# Reading a nanobody interface on an MIT domain-containing protein

The nanobody covers a helical surface of an MIT domain-containing protein from Xylariales, where nonpolar side chains lie among charged and polar ones. Every structure here, and every gain, loss or tie, is computed rather than measured.

Target sequence: MLATALAKANTAVQLDNTHSYTFARKYYQESCVLLSQLVNRASNEADREKLRAIRQTYLHRIEQLGDLLEAES

Starting nanobody: EVQLVESGGGVVQPGGSLRLSCAASGFTSSNNVMYWYRQAAGIERELIASIYTGGSIYYADSVKGRFTISRDNSENTMYLQMNSLRAEDTGLYYCVKLSFGYPVTSLDSLKMHWGQGTLVTVSS

This is the structural model for those sequences.
Amino acid sequence: MLATALAKANTAVQLDNTHSYTFARKYYQESCVLLSQLVNRASNEADREKLRAIRQTYLHRIEQLGDLLEAES
Amino acid sequence: EVQLVESGGGVVQPGGSLRLSCAASGFTSSNNVMYWYRQAAGIERELIASIYTGGSIYYADSVKGRFTISRDNSENTMYLQMNSLRAEDTGLYYCVKLSFGYPVTSLDSLKMHWGQGTLVTVSS
């Protein structure tokens, strides 16, 4: 699950860098769903806080991309 | 070289206030999360507040409404304003920072950095 969550986020970053914002936002969202499940399953606090930190970063970018897409519509 | 230096701990009466500071240096990554943890004698460390990349904030239930976390990103300084202090707030308060860039390929590539701690004593 972790490898899949990180791969989806990396795909989102590549799409973000090429200005494919709708698809980037989708892959960020998919990664965050998996990251939330991983946060709930984390075996120790350090791993849980690392997963939360990663997820919060992508949630912030999802919000920014939402604003960018609204401005373009 | 990364460093975290806490300050502002001391002795205060119940109902009093303290402001803790944490100066972070040597961190170069674009994503930074900072935390306040505390540890009372004989108890496990407790996460009490977090400030995440993008500015979202978390508080433990034990401190909500009494403590306020903030950060001056231009100087890499984090603050904890502690109001309405209680005896159970006594402990060693740690500044913790997690810094990372993209892509994230494993959790092991992310490291949490701990300060030395600053002592807060709430004594009646």
């Amino acid at each position: 699950m972790l490898a899949t969550a990180l791969a989806k986020a990396n795909t989102a970053v590549q799409l973000d860098n090429t200005h494919s914002y709708t698809f980037a936002r989708k892959y960020y969202q998919e990664s965050c769903v998996l990251l939330s499940q991983l946060v709930n399953r984390a075996s120790n606090e350090a791993d849980r806080e690392k997963l939360r930190a990663i997820r919060q970063t992508y949630l912030h970018r999802i919000e920014q991309l939402g604003d960018l897409l609204e401005a373009e519509s | 070289e990364v460093q975290l230096v806490e300050s502002g701990g001391g002795v205060v009466q119940p109902g009093g206030s303290l402001r803790l500071s944490c100066a972070a240096s040597g961190f170069t990554s674009s994503n930074n999360v900072m935390y306040w943890y505390r540890q009372a004698a004989g108890i496990e460390r407790e996460l009490i507040a977090s400030i995440y990349t993008g500015g979202s904030i978390y508080y433990a239930d034990s401190v909500k409404g009494r403590f306020t976390i903030s950060r001056d990103n231009s100087e890499n300084t984090m603050y904890l304003q502690m109001n309405s202090l209680r005896a159970e707030d006594t402990g060693l308060y740690y500044c913790v920072k997690l810094s990372f860039g993209y892509p994230v390929t494993s959790l092991d590539s992310l490291k949490m950095h701990w300060g030395q701690g600053t002592l807060v004593t709430v004594s009646s």

Numbering runs sequentially along each chain, without an antibody scheme. The nanobody's first two binding loops, CDR1 and CDR2, meet target Glu49, Arg52, Ala53 and Gln56, while its framework reaches target Glu45 and Glu49. The third loop, CDR3, spreads over target Leu2, Leu6 and the stretch from Asp47 to Tyr58. Each round makes one substitution in the parent sequence, meaning the best nanobody so far.

## Round 1: Threonine in place of Leu107

Predicted binding is impaired with threonine at this CDR3 position. Leucine rests against target Leu2, Asp47, Lys50 and Leu51. Threonine adds a hydrogen bond to Asp47 and keeps the backbone bond to Lys50, but no longer nestles against Leu2 or Lys50. The new bond apparently cannot repay the lost packing.

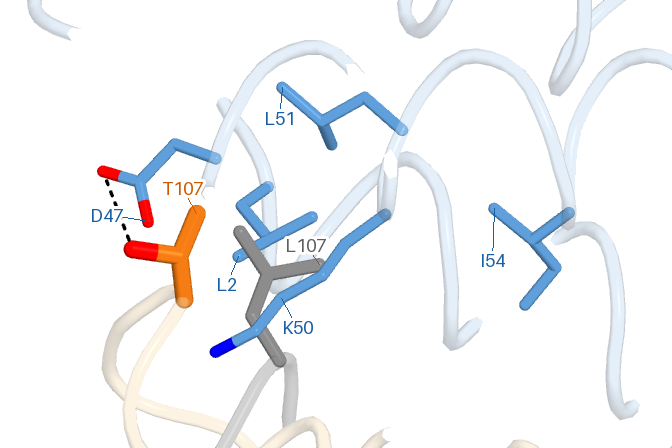
Threonine (orange) in place of Leu107 (gray), with target Leu2, Asp47, Lys50 and Leu51 in blue. Only one of the repeated predictions is pictured each time, with dashes for its possible hydrogen bonds; some don't hold up in repeat predictions, and the text doesn't count them.

## Round 2: Isoleucine in place of Gly54

This CDR2 variant is predicted to perform worse than the parent sequence. Glycine grazes target His60, whereas isoleucine brushes target Asp16 and Asn17. Binder Val33 and Tyr35 lose their packing, and binder Tyr37 its hydrogen bond, suggesting that the branched side chain shifts how the nanobody sits.

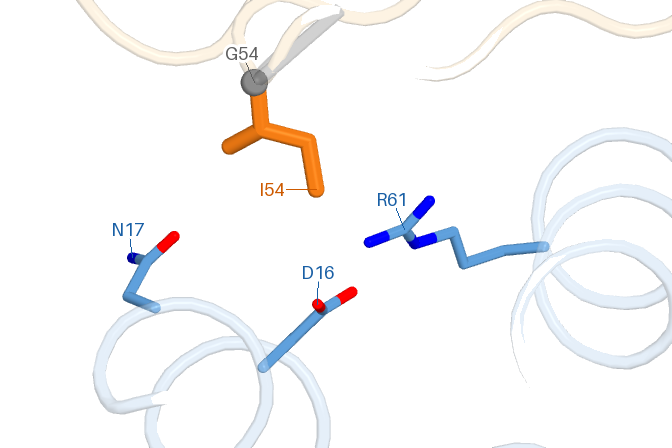
Isoleucine in place of Gly54 near target Asp16, Asn17 and Arg61, with the old binder overlaid on the new pose.

## Round 3: Leucine in place of Tyr102

In the prediction, this CDR3 mutant looks like an improvement. Leucine lies against target Thr57 and Tyr58, just as tyrosine does, while binder Phe100 moves from target Ile54 to Thr57. A smaller nonpolar side chain may let the loop settle more comfortably. Leu102 joins the parent sequence.

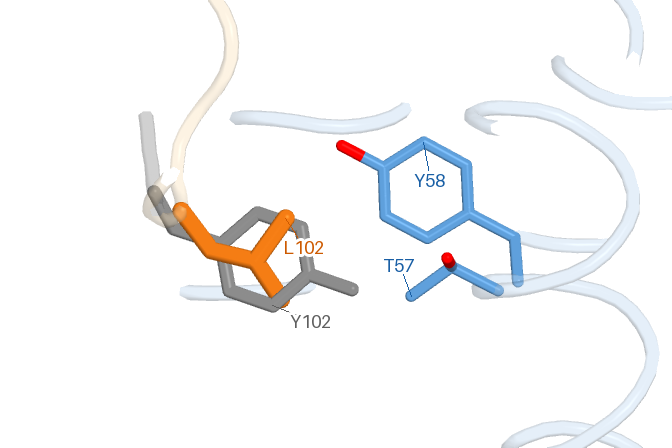
Leucine in place of Tyr102, beside target Thr57 and Tyr58.

## Round 4: Glutamine in place of Leu107

According to the model, glutamine here likely has little effect on binding. It keeps contact with target Leu2 and Leu51, gives up Lys50, and hydrogen-bonds to the backbone of Asp47. Its methylene groups may stand in for part of leucine, with a reach that threonine lacks. The parent sequence keeps leucine.

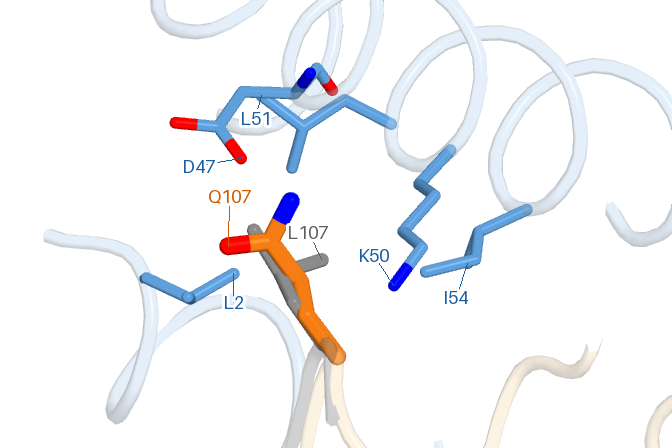
Glutamine in place of Leu107, among target Leu2, Asp47, Lys50 and Leu51.

## Round 5: Asparagine in place of Gly54

The computed verdict on asparagine is that it is inconsequential. A glancing touch on target His60 becomes a steady contact, and the rest of the interface holds. The position can evidently accept a side chain, but an added contact need not bring a gain. Glycine stays.

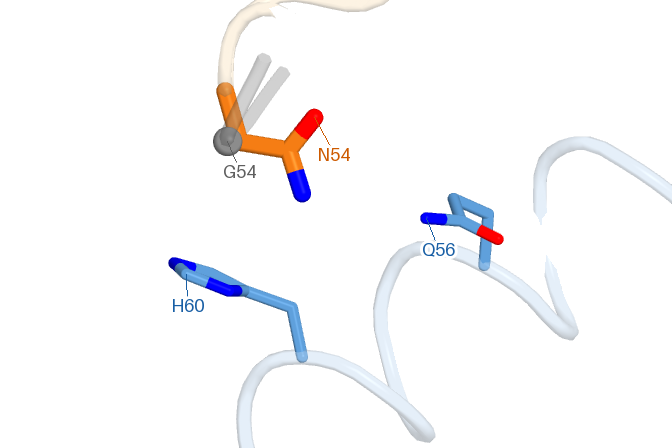
Asparagine in place of Gly54, near target Gln56 and His60.

## Round 6: Glutamate in place of the binder's Tyr58

Modelled binding improves with this CDR2 substitution. Neither residue touches the target steadily, so direct contacts do not explain it. Elsewhere, binder Tyr35 gains a hydrogen bond to target Glu49, the backbone of binder Val104 bonds to the target's own Tyr58, and binder Thr53 meets target His60. Binder Leu98 and Phe100 leave target Lys50 and Ala53, respectively. The benefit may be indirect, and Glu58 is carried forward.

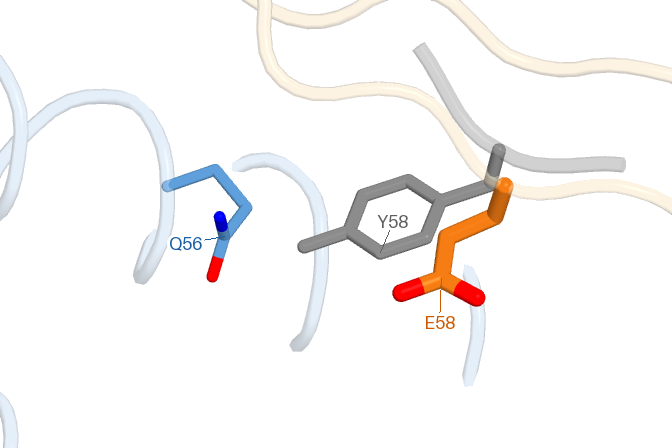
Glutamate in place of binder Tyr58, shown with target Gln56.

## Round 7: Tryptophan in place of Tyr52

This CDR2 variant is expected to perform far worse than the parent sequence. Tyrosine hydrogen-bonds to target Glu49 and lies along Glu49, Arg52, Ala53 and Gln56. Tryptophan retains only Ala53 and Gln56, while binder Tyr35 loses its bond to Glu49 and binder Leu47 loses touch with it. A larger ring without the hydroxyl probably unsettles the whole arrangement around that glutamate.

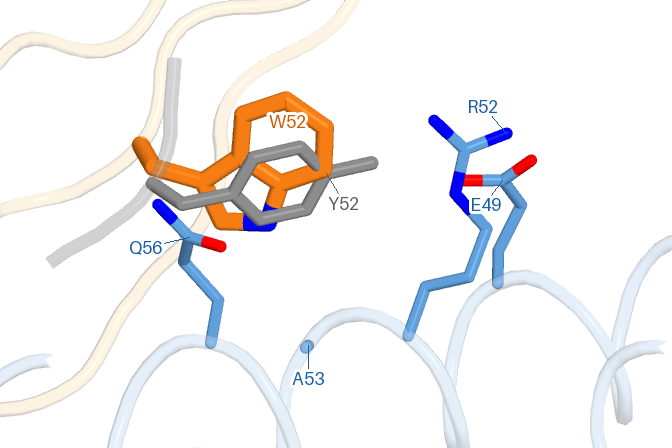
Tryptophan in place of Tyr52, with target Glu49, Arg52, Ala53 and Gln56.

## Round 8: Tryptophan in place of Leu107

As modelled, this mutant looks like a step backward. Tryptophan still meets target Asp47, Lys50 and Leu51, but loses Leu2 and the backbone hydrogen bond to Lys50. The bond from binder Tyr35 to target Glu49 also goes. The rigid ring may be too bulky to sit as leucine does.

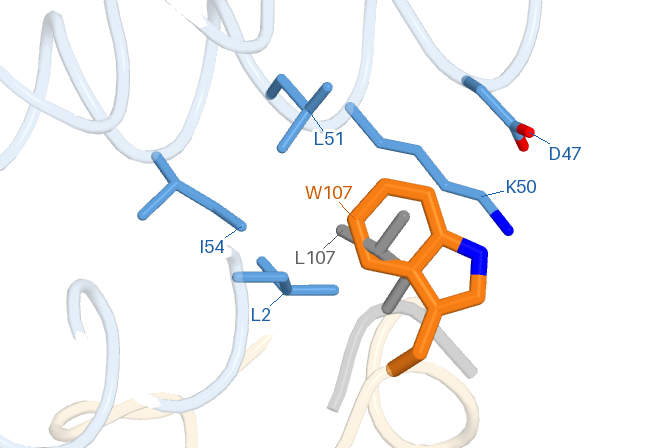
Tryptophan in place of Leu107, with target Leu2, Asp47, Lys50 and Leu51.

## Round 9: Isoleucine in place of Asn31

The model suggests that this CDR1 substitution leaves binding about the same. Asparagine only skims target Thr57, while isoleucine settles against it. Since CDR3 already covers that threonine, further contact may have little to offer. Asn31 remains.

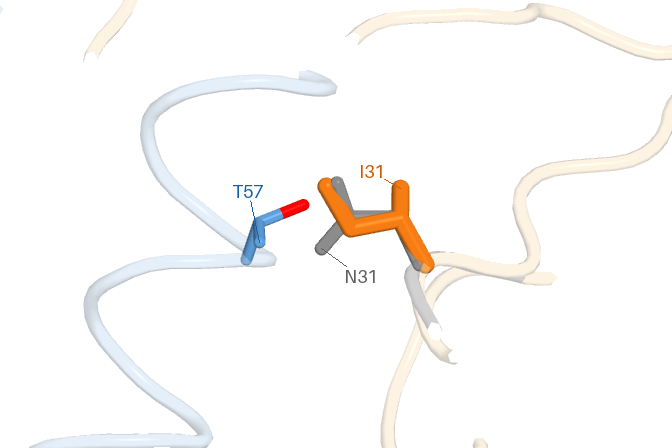
Isoleucine in place of Asn31, next to target Thr57.

## Round 10: Glutamate in place of Tyr52

The prediction judges glutamate detrimental. It touches only target Gln56, giving up the hydrogen bond to Glu49 and the ring's broad coverage of the helix. Binder Tyr37 regains target Glu45, but binder Tyr35 and Ser56 lose their hydrogen bonds. As with tryptophan, losing the link to Glu49 probably matters, and here like charges may also repel.

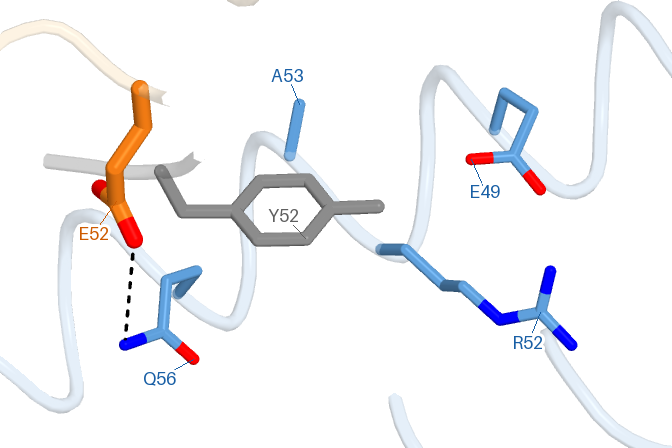
Glutamate in place of Tyr52, with target Glu49, Arg52, Ala53 and Gln56.

## Round 11: Tryptophan in place of Leu110

Predicted binding is severely impaired by this CDR3 substitution. Leucine sits against target Lys50 and Ile54, with its backbone hydrogen-bonded to Lys50. Tryptophan extends to target Ala53 as well, but the backbone bond disappears and binder Leu107 leaves target Asp47. The extra bulk plausibly pushes the loop out of position.

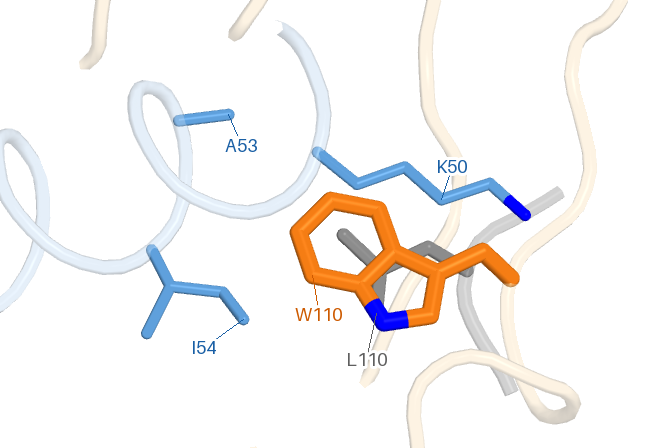
Tryptophan in place of Leu110, beside target Lys50, Ala53 and Ile54.

## Round 12: Arginine in place of Tyr35

In the model, this CDR1 variant performs far worse than the parent sequence. Tyrosine both leans on target Glu49 and hydrogen-bonds to it. Arginine could in principle form a salt bridge, yet it bonds only to that residue's backbone. Binder Tyr52 and Ser56 also lose their bonds to target Glu49 and Gln56, respectively. Opposite charge seems a poor replacement for a well-placed ring.

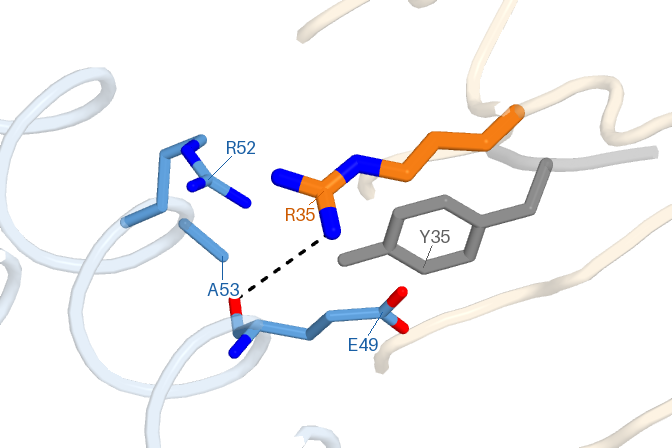
Arginine in place of Tyr35, with target Glu49, Arg52 and Ala53.

## Round 13: Threonine in place of Phe100

This CDR3 mutant looks like a large step backward in predicted binding. Phenylalanine rests on target Thr57, whereas threonine finds no lasting contact. With the other contacts unchanged, the likely cause is the loss of the ring's reach and nonpolar surface.

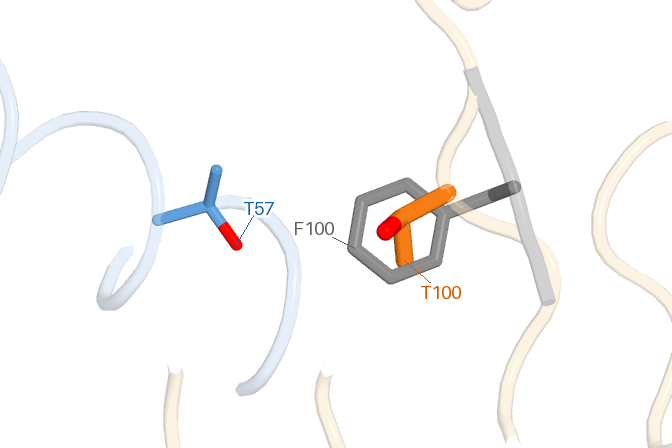
Threonine in place of Phe100, shown with target Thr57.

## Round 14: Asparagine in place of Phe100

From what the model says, asparagine likely diminishes binding sharply. It too fails to hold target Thr57, and binder Thr53 slips away from target His60. Both small polar replacements suggest that Phe100 matters more than its modest footprint implies, perhaps also by supporting the loop's shape.

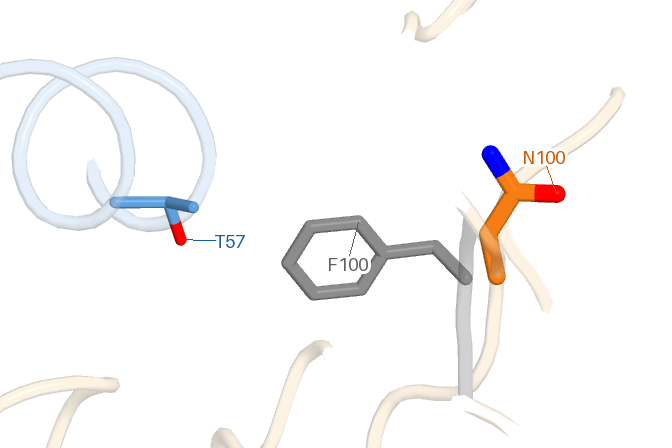
Asparagine in place of Phe100, shown with target Thr57.

## Round 15: Valine in place of Leu107

The computed verdict on valine is neutral, so leucine stays. Valine keeps target Leu2, Lys50 and Leu51, while losing Asp47 and the backbone bond to Lys50. The tolerated valine and glutamine both touch Leu2, and the unfavorable threonine and tryptophan do not. That contact may therefore matter more here than the hydrogen bond.

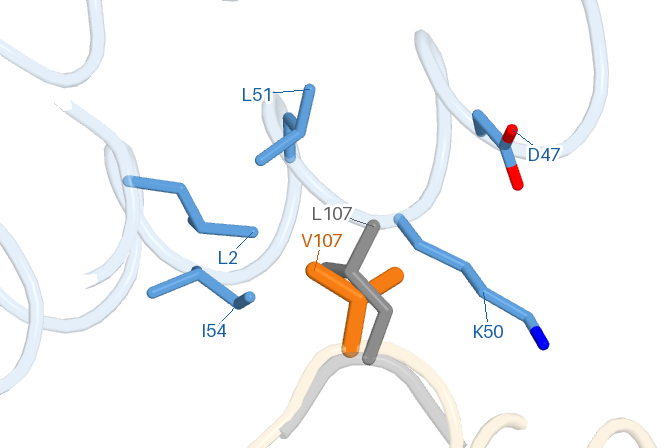
Valine in place of Leu107, among target Leu2, Asp47, Lys50 and Leu51.

## Round 16: Histidine in place of Ser56

Predicted binding is preserved with histidine at this CDR2 position. Serine's hydrogen bond to target Gln56 gives way to ring contact with the same residue, and binder Thr53 loses target His60. The exchange appears roughly even, and the parent sequence keeps serine.

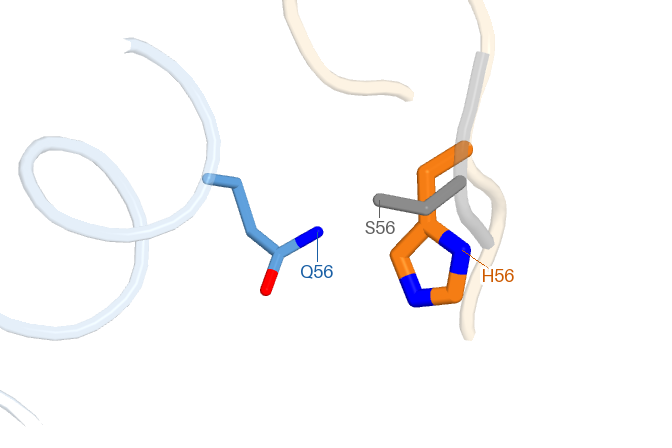
Histidine in place of Ser56, next to target Gln56.

## Round 17: Valine in place of Leu110

The valine variant is predicted to perform better than the parent sequence. It retains leucine's contacts with target Lys50 and Ile54, including the backbone bond to Lys50. Binder Tyr35 shifts its hydrogen bond to the backbone of target Glu49, and binder Thr53 leaves target His60. These changes do not clearly explain the gain, though the contrast with tryptophan suggests that a compact side chain fits best. Val110 is carried forward.

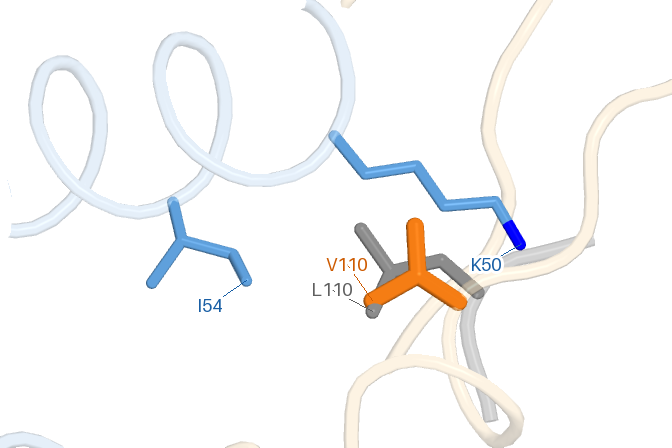
Valine in place of Leu110, beside target Lys50 and Ile54.

## Round 18: Tryptophan in place of Phe100

This mutant looks like a setback in the prediction. Tryptophan keeps target Thr57 and adds Ala53 and Ile54, and the backbone of binder Val104 gains a bond to target Asn10. However, binder Leu102 loses target Thr57 and Tyr58, and binder Pro103 loses target Val13. The bigger ring seems to win contacts at its neighbors' expense.

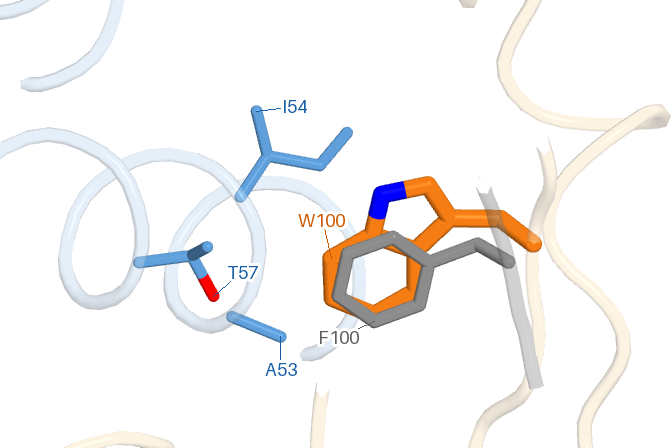
Tryptophan in place of Phe100, with target Ala53, Ile54 and Thr57.

## Round 19: Proline in place of Val104

The model indicates that proline at this CDR3 position likely weakens binding. It preserves contact with target Leu6 and Ile54, but the backbone bond to target Tyr58 is lost. Binder Phe100 shifts off target Thr57, and binder Val110 off target Ile54. Proline has no amide hydrogen and restricts the backbone, and either property could be responsible.

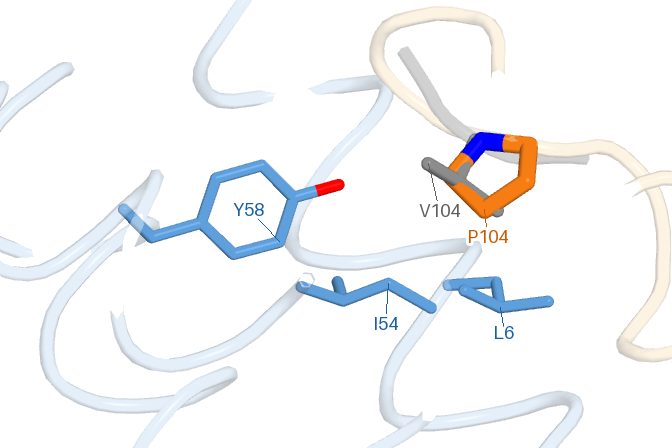
Proline in place of Val104, with target Leu6, Ile54 and Tyr58.

## What this target wants from a binder

The best design combines leucine in place of Tyr102, glutamate in place of Tyr58 and valine in place of Leu110. Its predicted binding ranks far above that of the start, and its interface is modelled with confidence.

Final nanobody: EVQLVESGGGVVQPGGSLRLSCAASGFTSSNNVMYWYRQAAGIERELIASIYTGGSIEYADSVKGRFTISRDNSENTMYLQMNSLRAEDTGLYYCVKLSFGLPVTSLDSVKMHWGQGTLVTVSS

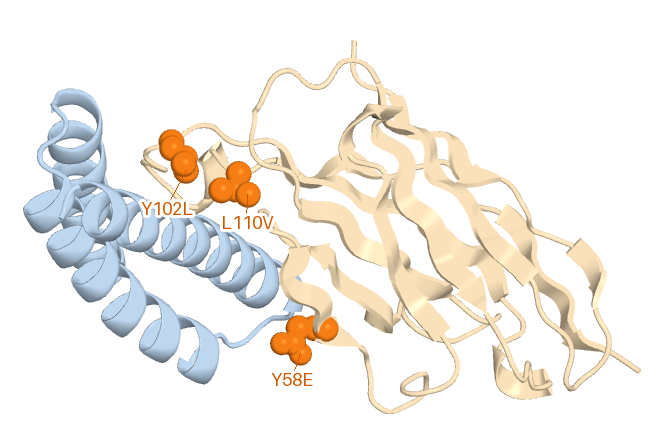
The whole final complex, with the target pale blue, the binder pale orange and the side chains that differ from the start as orange spheres.

Around target Glu49, the predictions favor tyrosines at binder positions 35 and 52, each supplying a ring and a hydrogen bond. Along CDR3 they favor nonpolar side chains of matched size: phenylalanine at 100 and leucine at 102 over target Thr57, valine at 104 against target Leu6 and Ile54, and valine at 110 against target Lys50 and Ile54. Binder position 107, beside target Leu51, accepts leucine, valine or glutamine. Glutamate is preferred to tyrosine at binder position 58, though it makes no steady contact.

The predictions give no reward for the extra packing tried at binder positions 31, 54 and 56. They disfavor tryptophan at 52, 100, 107 and 110, small polar residues at 100, threonine at 107, isoleucine at 54 and proline at 104. They also argue against arginine at 35 or glutamate at 52, where a fitted tyrosine serves better than either charge.